# Fitting a minibinder to a putative NifQ

The surface to be covered belongs to a putative NifQ from Lautropia. It runs across helices and loops, mixing exposed hydrophobic side chains with charged ones, glutamates prominent among them. A 73-residue minibinder meets it with helices 1 and 3.

Target, possibly one domain of the protein: MDSRDVAPSLPQSNPDADAVPDLLRRAVSGVLRNAQNGELPLFAWTLGMPQPELLALLARLFPEVDPVESMPDAQYQKLLRMCPPDFAAMLTLLLANRNPEQPERLTRWLAHAIAAACYGERELWEDLDLGGRDDLGQLLQQYFPTLHARLRHGHNWKQVLLTEFHAT

Starting binder: MSRRERRRRRLIDEIIEFFEELGGDNAEEYREELEELFDIVDKLQENGDGDPKVIIFVLFYIILYFIRKIRRQ

Co-folded model of the target and the binder:
Amino acid sequence: MDSRDVAPSLPQSNPDADAVPDLLRRAVSGVLRNAQNGELPLFAWTLGMPQPELLALLARLFPEVDPVESMPDAQYQKLLRMCPPDFAAMLTLLLANRNPEQPERLTRWLAHAIAAACYGERELWEDLDLGGRDDLGQLLQQYFPTLHARLRHGHNWKQVLLTEFHAT
Amino acid sequence: MSRRERRRRRLIDEIIEFFEELGGDNAEEYREELEELFDIVDKLQENGDGDPKVIIFVLFYIILYFIRKIRRQ
Repeated sequence: MDSRDVAPSLPQSNPDADAVPDLLRRAVSGVLRNAQNGELPLFAWTLGMPQPELLALLARLFPEVDPVESMPDAQYQKLLRMCPPDFAAMLTLLLANRNPEQPERLTRWLAHAIAAACYGERELWEDLDLGGRDDLGQLLQQYFPTLHARLRHGHNWKQVLLTEFHAT
Repeated sequence: MSRRERRRRRLIDEIIEFFEELGGDNAEEYREELEELFDIVDKLQENGDGDPKVIIFVLFYIILYFIRKIRRQ
């Protein structure tokens, strides 16, 4: 049973600009799951972000789950240092193409998930646990439209992103 | 070996390497415990019993538990 309806878009008293879109939540959750099951490297458990931000992300996206106890900062920093050397550059590329009409924090969280998923071996939509290339296209068009415009025609998005990063 | 087994082995290898970086000279001793824990996670995923969000938080907590176990020395 796929019982968990991820439609937080249902009518509620929540301000419309602050709602977490189902597809964004799915992508972030998908990266965390794929890190957990070994599809992605261990650093992806942190999404490559500082612990206070990761904890805020978990509280915002998964409010039904009990709060996670924080890791001692020195140990978390060692886990963060397992990020690949080009992760920061990939993140910078994504954020340089962010849609200013979208909430900055949600966009940054999605950028971290996409950057981490680029280190998997499957297509990007698979490592984000999405339903297909159309789902990924919708996310990129909504949150990174200038990048989406460059990556047109449904190519292997992971390879195009990695190529764009190294094209200097 | 199967793709699933290869992925799990890589993940456990990375976790052990991380534990060694924290100063745990005997981190390899935890391999069997980690394998048992991931067997439990695999069974939960196969049965569809676990909420993926809960599984994610439980595994993060388990990593913290082992970190503390190593660092108490």

Every structure and every effect on binding here is computed, not measured. Each round mutates the incumbent, the best design so far, and compares the variant with it.

## Round 1: K53→A

Is the K53→A variant the better binder?

Prediction: No, it is worse. In helix 3, K53 lies against the target's V65, and with alanine the binder has no reliable placement. Lysine's long hydrocarbon stem probably supplies packing that a methyl group cannot.

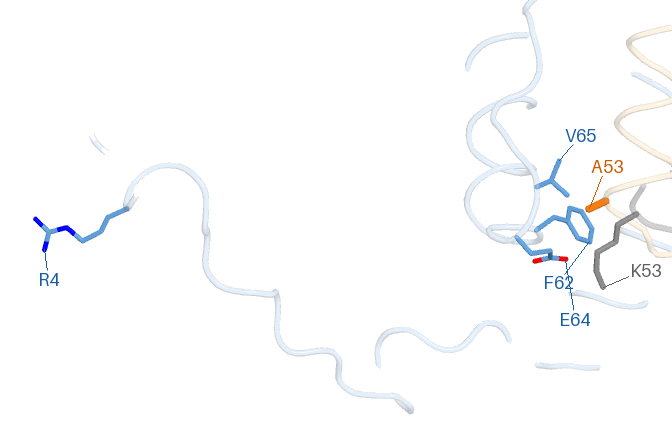
K53→A near target F62, E64 and V65, with the old side chain gray, the new one orange and target residues blue. These views use one predicted model apiece and draw its polar contacts as dashes; a bond that most other predictions lack is treated as absent in the text.

## Round 2: F60→L

Should I expect F60→L to leave binding intact, or change it?

Prediction: It changes for the worse. F60, in helix 3, rests on target V68, and the leucine variant's docking is uncertain. Hydrophobicity alone seems insufficient without the ring's breadth.

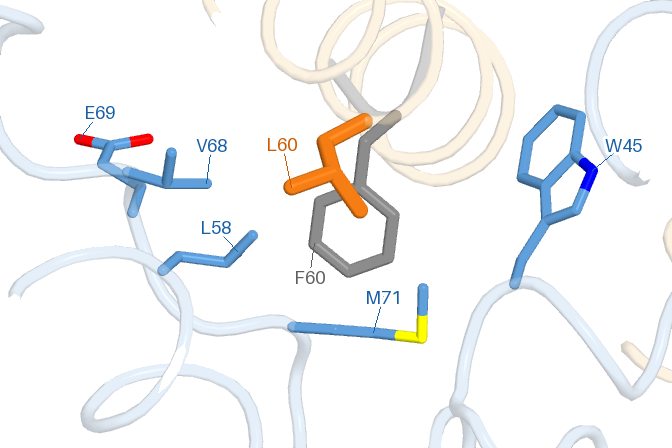
F60→L with target W45, L58 and V68.

## Round 3: R7→Q

If I drop R7→Q from the panel, do I miss a better binder?

Prediction: No, it binds about the same. In helix 1, R7 packs against target G38 and E39 and forms a salt bridge with the latter. Glutamine keeps the G38 contact and hydrogen-bonds to target E121, perhaps offsetting the lost bridge. The starting design remains the incumbent.

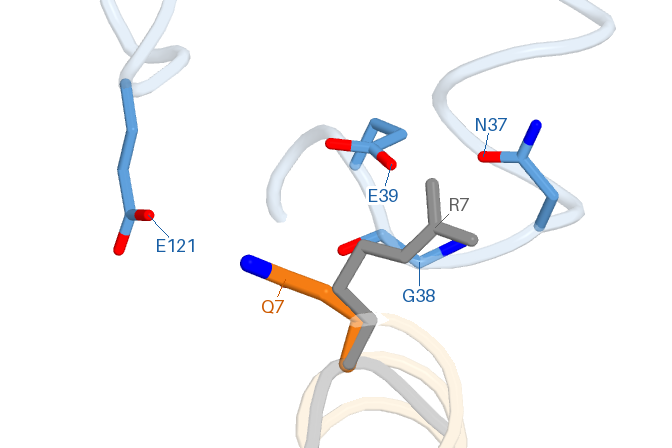
R7→Q with target G38, E39 and E121.

## Round 4: L22→F

What does L22→F do to the interaction?

Prediction: It loosens it. L22, in helix 1, leans on target Q75 and K78, while the phenylalanine variant finds no convincing position. A rigid ring may be too bulky here.

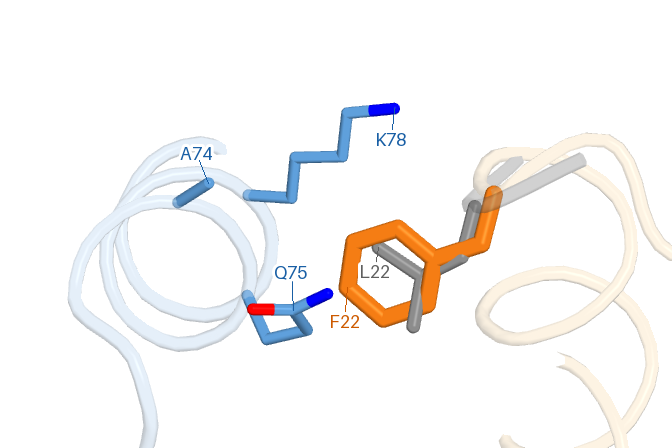
L22→F with target A74, Q75 and K78.

## Round 5: R6→G/L11→I

Should R6→G/L11→I count as a gain-of-binding variant?

Prediction: No, it loses binding. Both sit in helix 1, where R6 has no lasting target contact and L11 touches target G38 and L42. The variant's placement is unresolved. Glycine could weaken the helix, or isoleucine's branching could spoil the fit, but the pair cannot be separated.

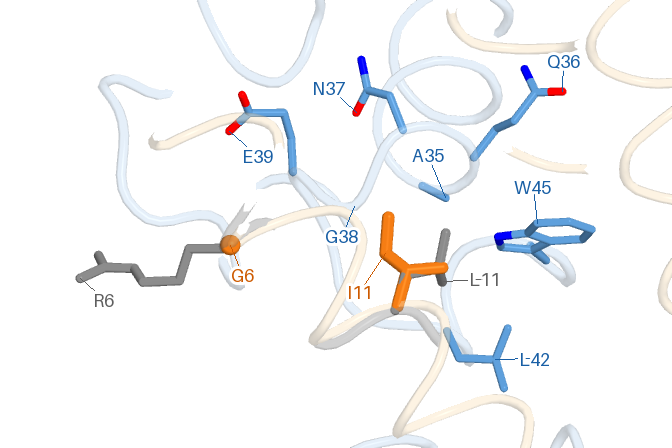
R6→G/L11→I, laid onto the earlier pose, with target G38, E39 and L42.

## Round 6: F18→Q

Does F18→Q make the better binder?

Prediction: No, a worse one. From helix 1, F18 covers target K78, L79 and M82. With glutamine, no dependable complex emerges, plausibly because a polar amide is a poor cover for this greasy patch.

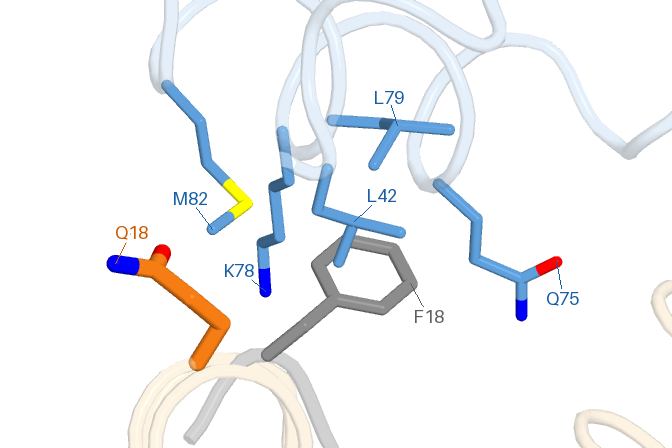
F18→Q, laid onto the earlier pose, with target K78, L79 and M82.

## Round 7: E14→I

Will E14→I preserve binding or alter it?

Prediction: It alters it, for the worse. E14, in helix 1, packs against target L42 and hydrogen-bonds to its backbone. Isoleucine cannot make that bond, which may be why the variant has no clear docking position.

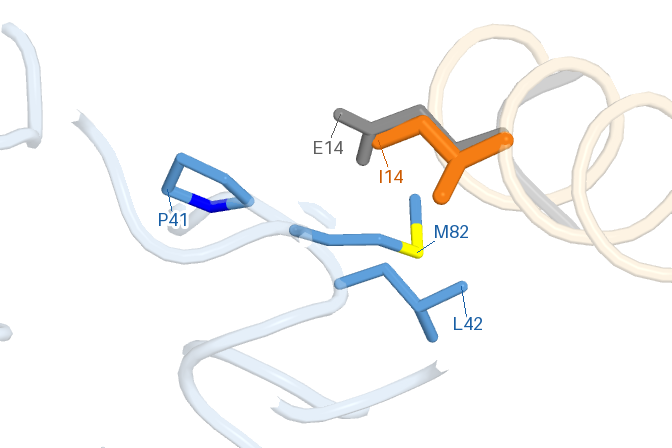
E14→I, laid onto the earlier pose, with target P41, L42 and M82.

## Round 8: I15→V/I67→A

Would skipping I15→V/I67→A mean missing a better binder?

Prediction: No, binding declines. I15 in helix 1 contacts target L42, and I67 in helix 3 contacts target M71 and Q75. Shortening both leaves the pose in doubt. Lost hydrophobic packing at either or both could be responsible.

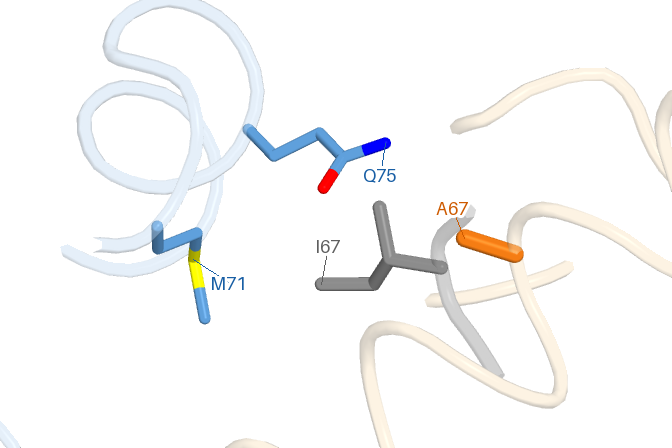
I67→A with target M71 and Q75.

## Round 9: L11→Y

How does L11→Y affect the interaction?

Prediction: It weakens it. Leucine fits against target G38 and L42, whereas the tyrosine variant cannot be placed with confidence. Together with round 5, this suggests a site sensitive to side-chain shape.

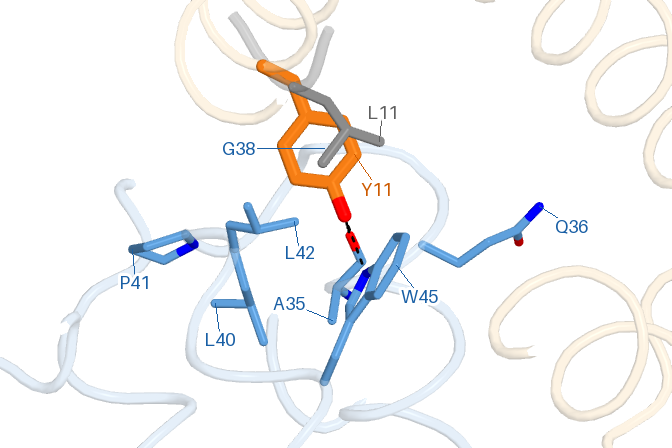
L11→Y with target G38, L42 and W45.

## Round 10: F18→P

Is F18→P a gain-of-binding mutation?

Prediction: No, binding is reduced. The ring covering target K78, L79 and M82 is removed, and docking is again uncertain. Proline can disrupt a helix, but glutamine also fares worse, so the missing ring is the likely common cause.

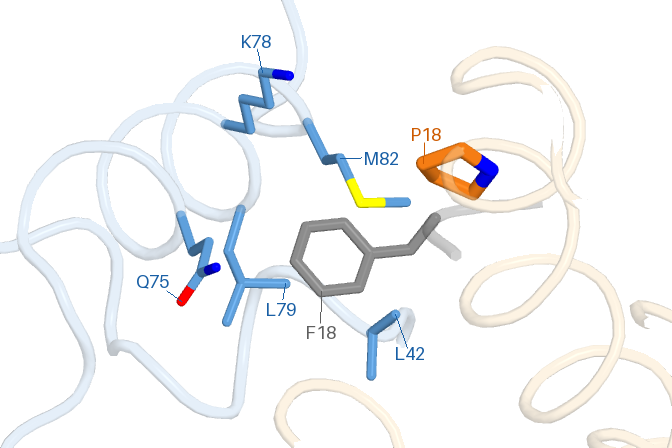
F18→P, laid onto the earlier pose, with target K78, L79 and M82.

## Round 11: K53→S/F57→M

Is K53→S/F57→M the better binder?

Prediction: No, it is worse. Both original helix 3 residues rest on target V65, and the variant has no trustworthy pose. Shortening K53 already hurts in round 1, so methionine's own effect is unknown.

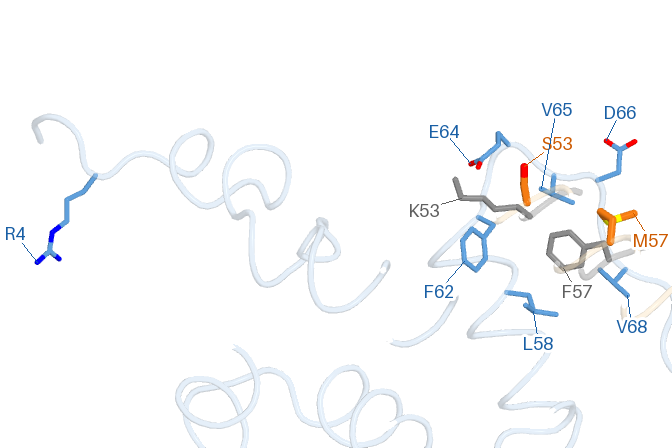
K53→S/F57→M with target F62, V65 and V68.

## Round 12: L59→H

Should I expect L59→H to leave binding intact, or change it?

Prediction: It changes greatly, for the better. In helix 3, L59 packs against target Q36 and W45. Histidine retains the W45 contact, while the binder's Q45 gains a hydrogen bond to target Q36. A polar ring may suit this boundary between an aromatic and an amide better than leucine does. This variant becomes the incumbent.

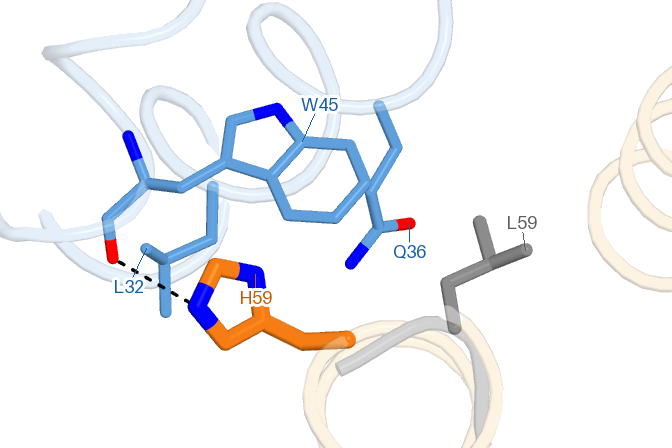
L59→H with target L32, Q36 and W45.

## Round 13: R7→K/L64→T

I'm tempted to drop R7→K/L64→T. Would I miss a better binder?

Prediction: Yes, it binds better. Lysine keeps the contact with target G38 but gives up arginine's packing and salt bridge with E39. In helix 3, L64 lies against target E69, whereas threonine only grazes target V68. Taking a greasy group away from a carboxylate might help, but the thinner contacts do not explain the gain, and neither mutation is isolated. Both are carried forward.

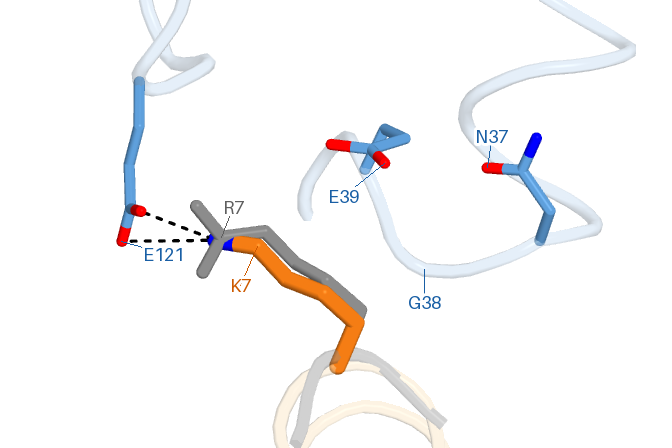
R7→K with target G38, E39 and E121.

## Round 14: I63→L

What does I63→L do to the interaction?

Prediction: It loosens it. In the incumbent's helix 3, I63 touches target M71, and leucine touches both M71 and W45. Binder H59 gains W45 packing and a hydrogen bond to target Q36, while binder F38 loses W45. The added contacts do not account for the decline, though the rearrangement around W45 may be unfavorable. Isoleucine stays.

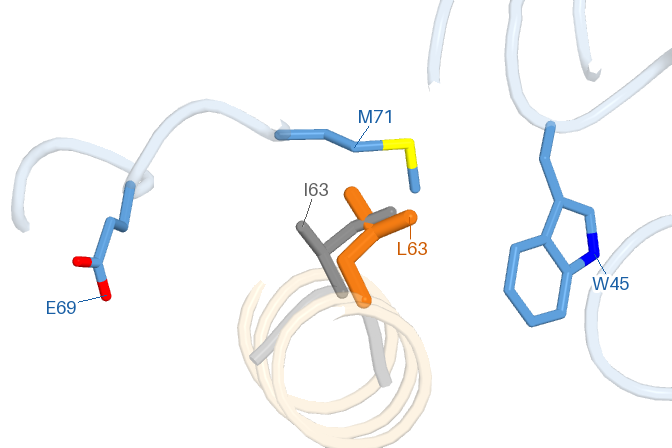
I63→L with target W45, E69 and M71.

## Round 15: R68→K

Should R68→K count as a gain-of-binding variant?

Prediction: No, it is neutral. Although R68 in helix 3 pairs with target E69 in the starting design, it has no persistent target contact in the incumbent, and neither does lysine. Keeping the charge presumably changes little. Arginine stays.

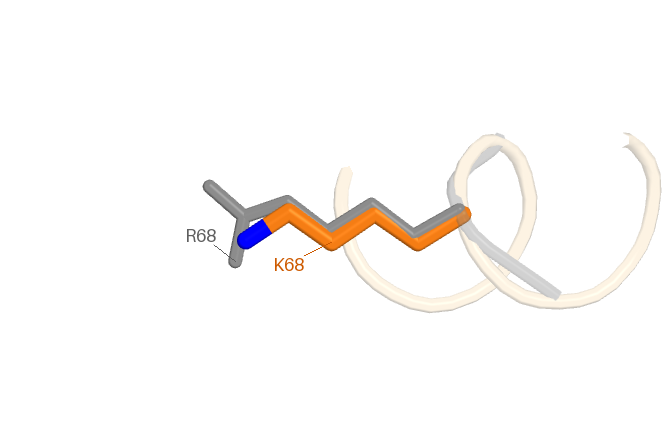
R68→K, with no target residue close enough to draw.

## Round 16: G50→I

Is the G50→I variant the better binder?

Prediction: Yes, it is better. G50, in a binder loop, brushes target R33, while isoleucine makes no lasting target contact. The pose shifts, however: binder L11 gains target Q36 and W45, and binder E14 gains M82. Binder F38, Q45 and P52 lose their contacts with target W45, Q36 and F62, respectively. The benefit appears indirect, perhaps because replacing glycine restricts the loop and reseats the helices. This is the new incumbent.

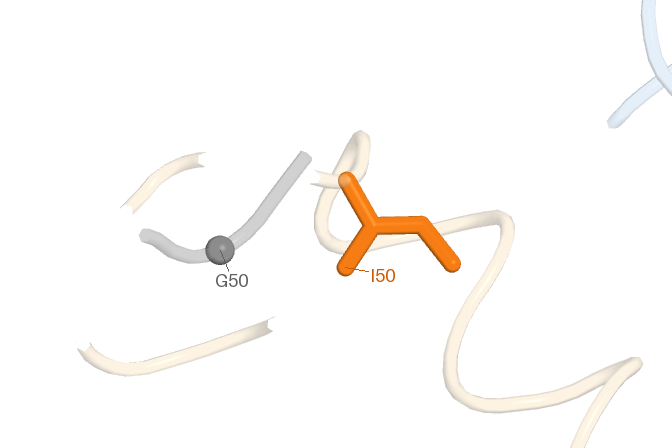
G50→I, with the old binder laid onto the new pose and no target residue close enough to draw.

## Round 17: I67→L

Will I67→L preserve binding or alter it?

Prediction: It alters it, much for the worse. I67 packs against target M71, P72 and Q75, and leucine loses P72. Binder I55 gains target R33 and Q36, but in helix 1, L11 loses target W45, E14 loses M82 and F18 loses L42. Isoleucine's particular shape may help seat both helices, a reading consistent with round 8.

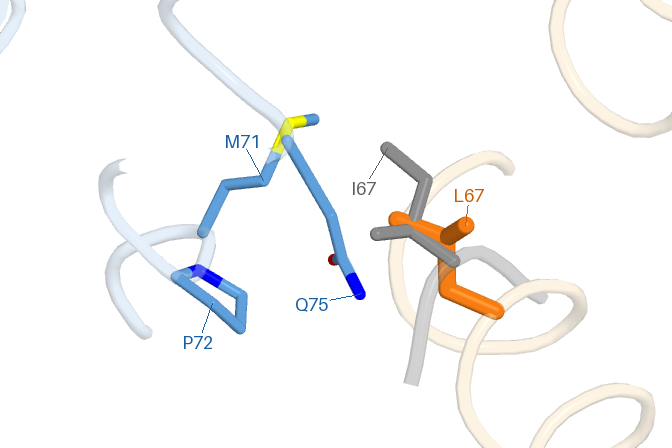
I67→L with target M71, P72 and Q75.

## What this target wants

The best design carries R7→K/G50→I/L59→H/L64→T. It is predicted to bind far better than the start, with a confidently modelled interface.

Final binder: MSRRERKRRRLIDEIIEFFEELGGDNAEEYREELEELFDIVDKLQENGDIDPKVIIFVHFYIITYFIRKIRRQ

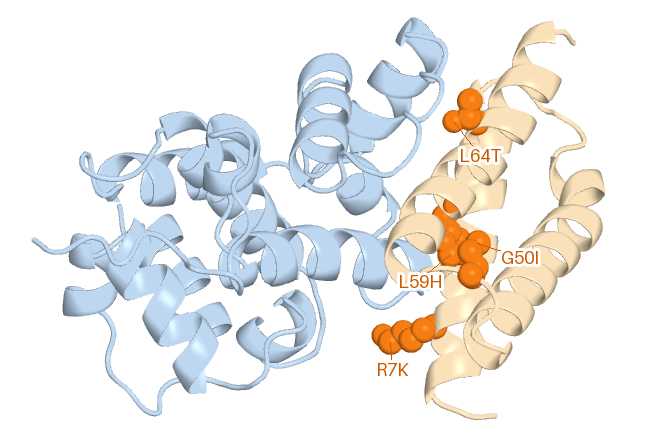
The final complex, target pale blue and binder pale orange, with side chains that differ from the start as orange spheres.

Along helix 1, the predictions favor leucine at 11 against target Q36, G38 and W45, glutamate at 14 bonding to the target's L42 backbone, phenylalanine at 18 over target L42, K78, L79 and M82, and leucine at 22. Binder R3, K7 and R10 pair with target E39 or E121, although position 7 tolerates neutral glutamine in the starting design.

Along helix 3, they favor a long lysine at 53, which now also pairs with target E64, and histidine at 59, now hydrogen-bonded to target Q36 beside W45. Phenylalanine at 60 covers target W45, L54 and L58, and isoleucine is preferred at both 63 and 67. Binder I56 and F57 add broad hydrophobic packing, though neither is tested alone, and threonine at 64 is supported only alongside K7. In the preceding loop, isoleucine at 50 is favored over glycine.

The predictions argue against shortening K53, removing the rings at 18 or 60, adding rings at 11 or 22, and making 14 hydrophobic. They also warn against treating leucine and isoleucine as interchangeable: on this surface, shape appears to matter even when size and chemistry are unchanged.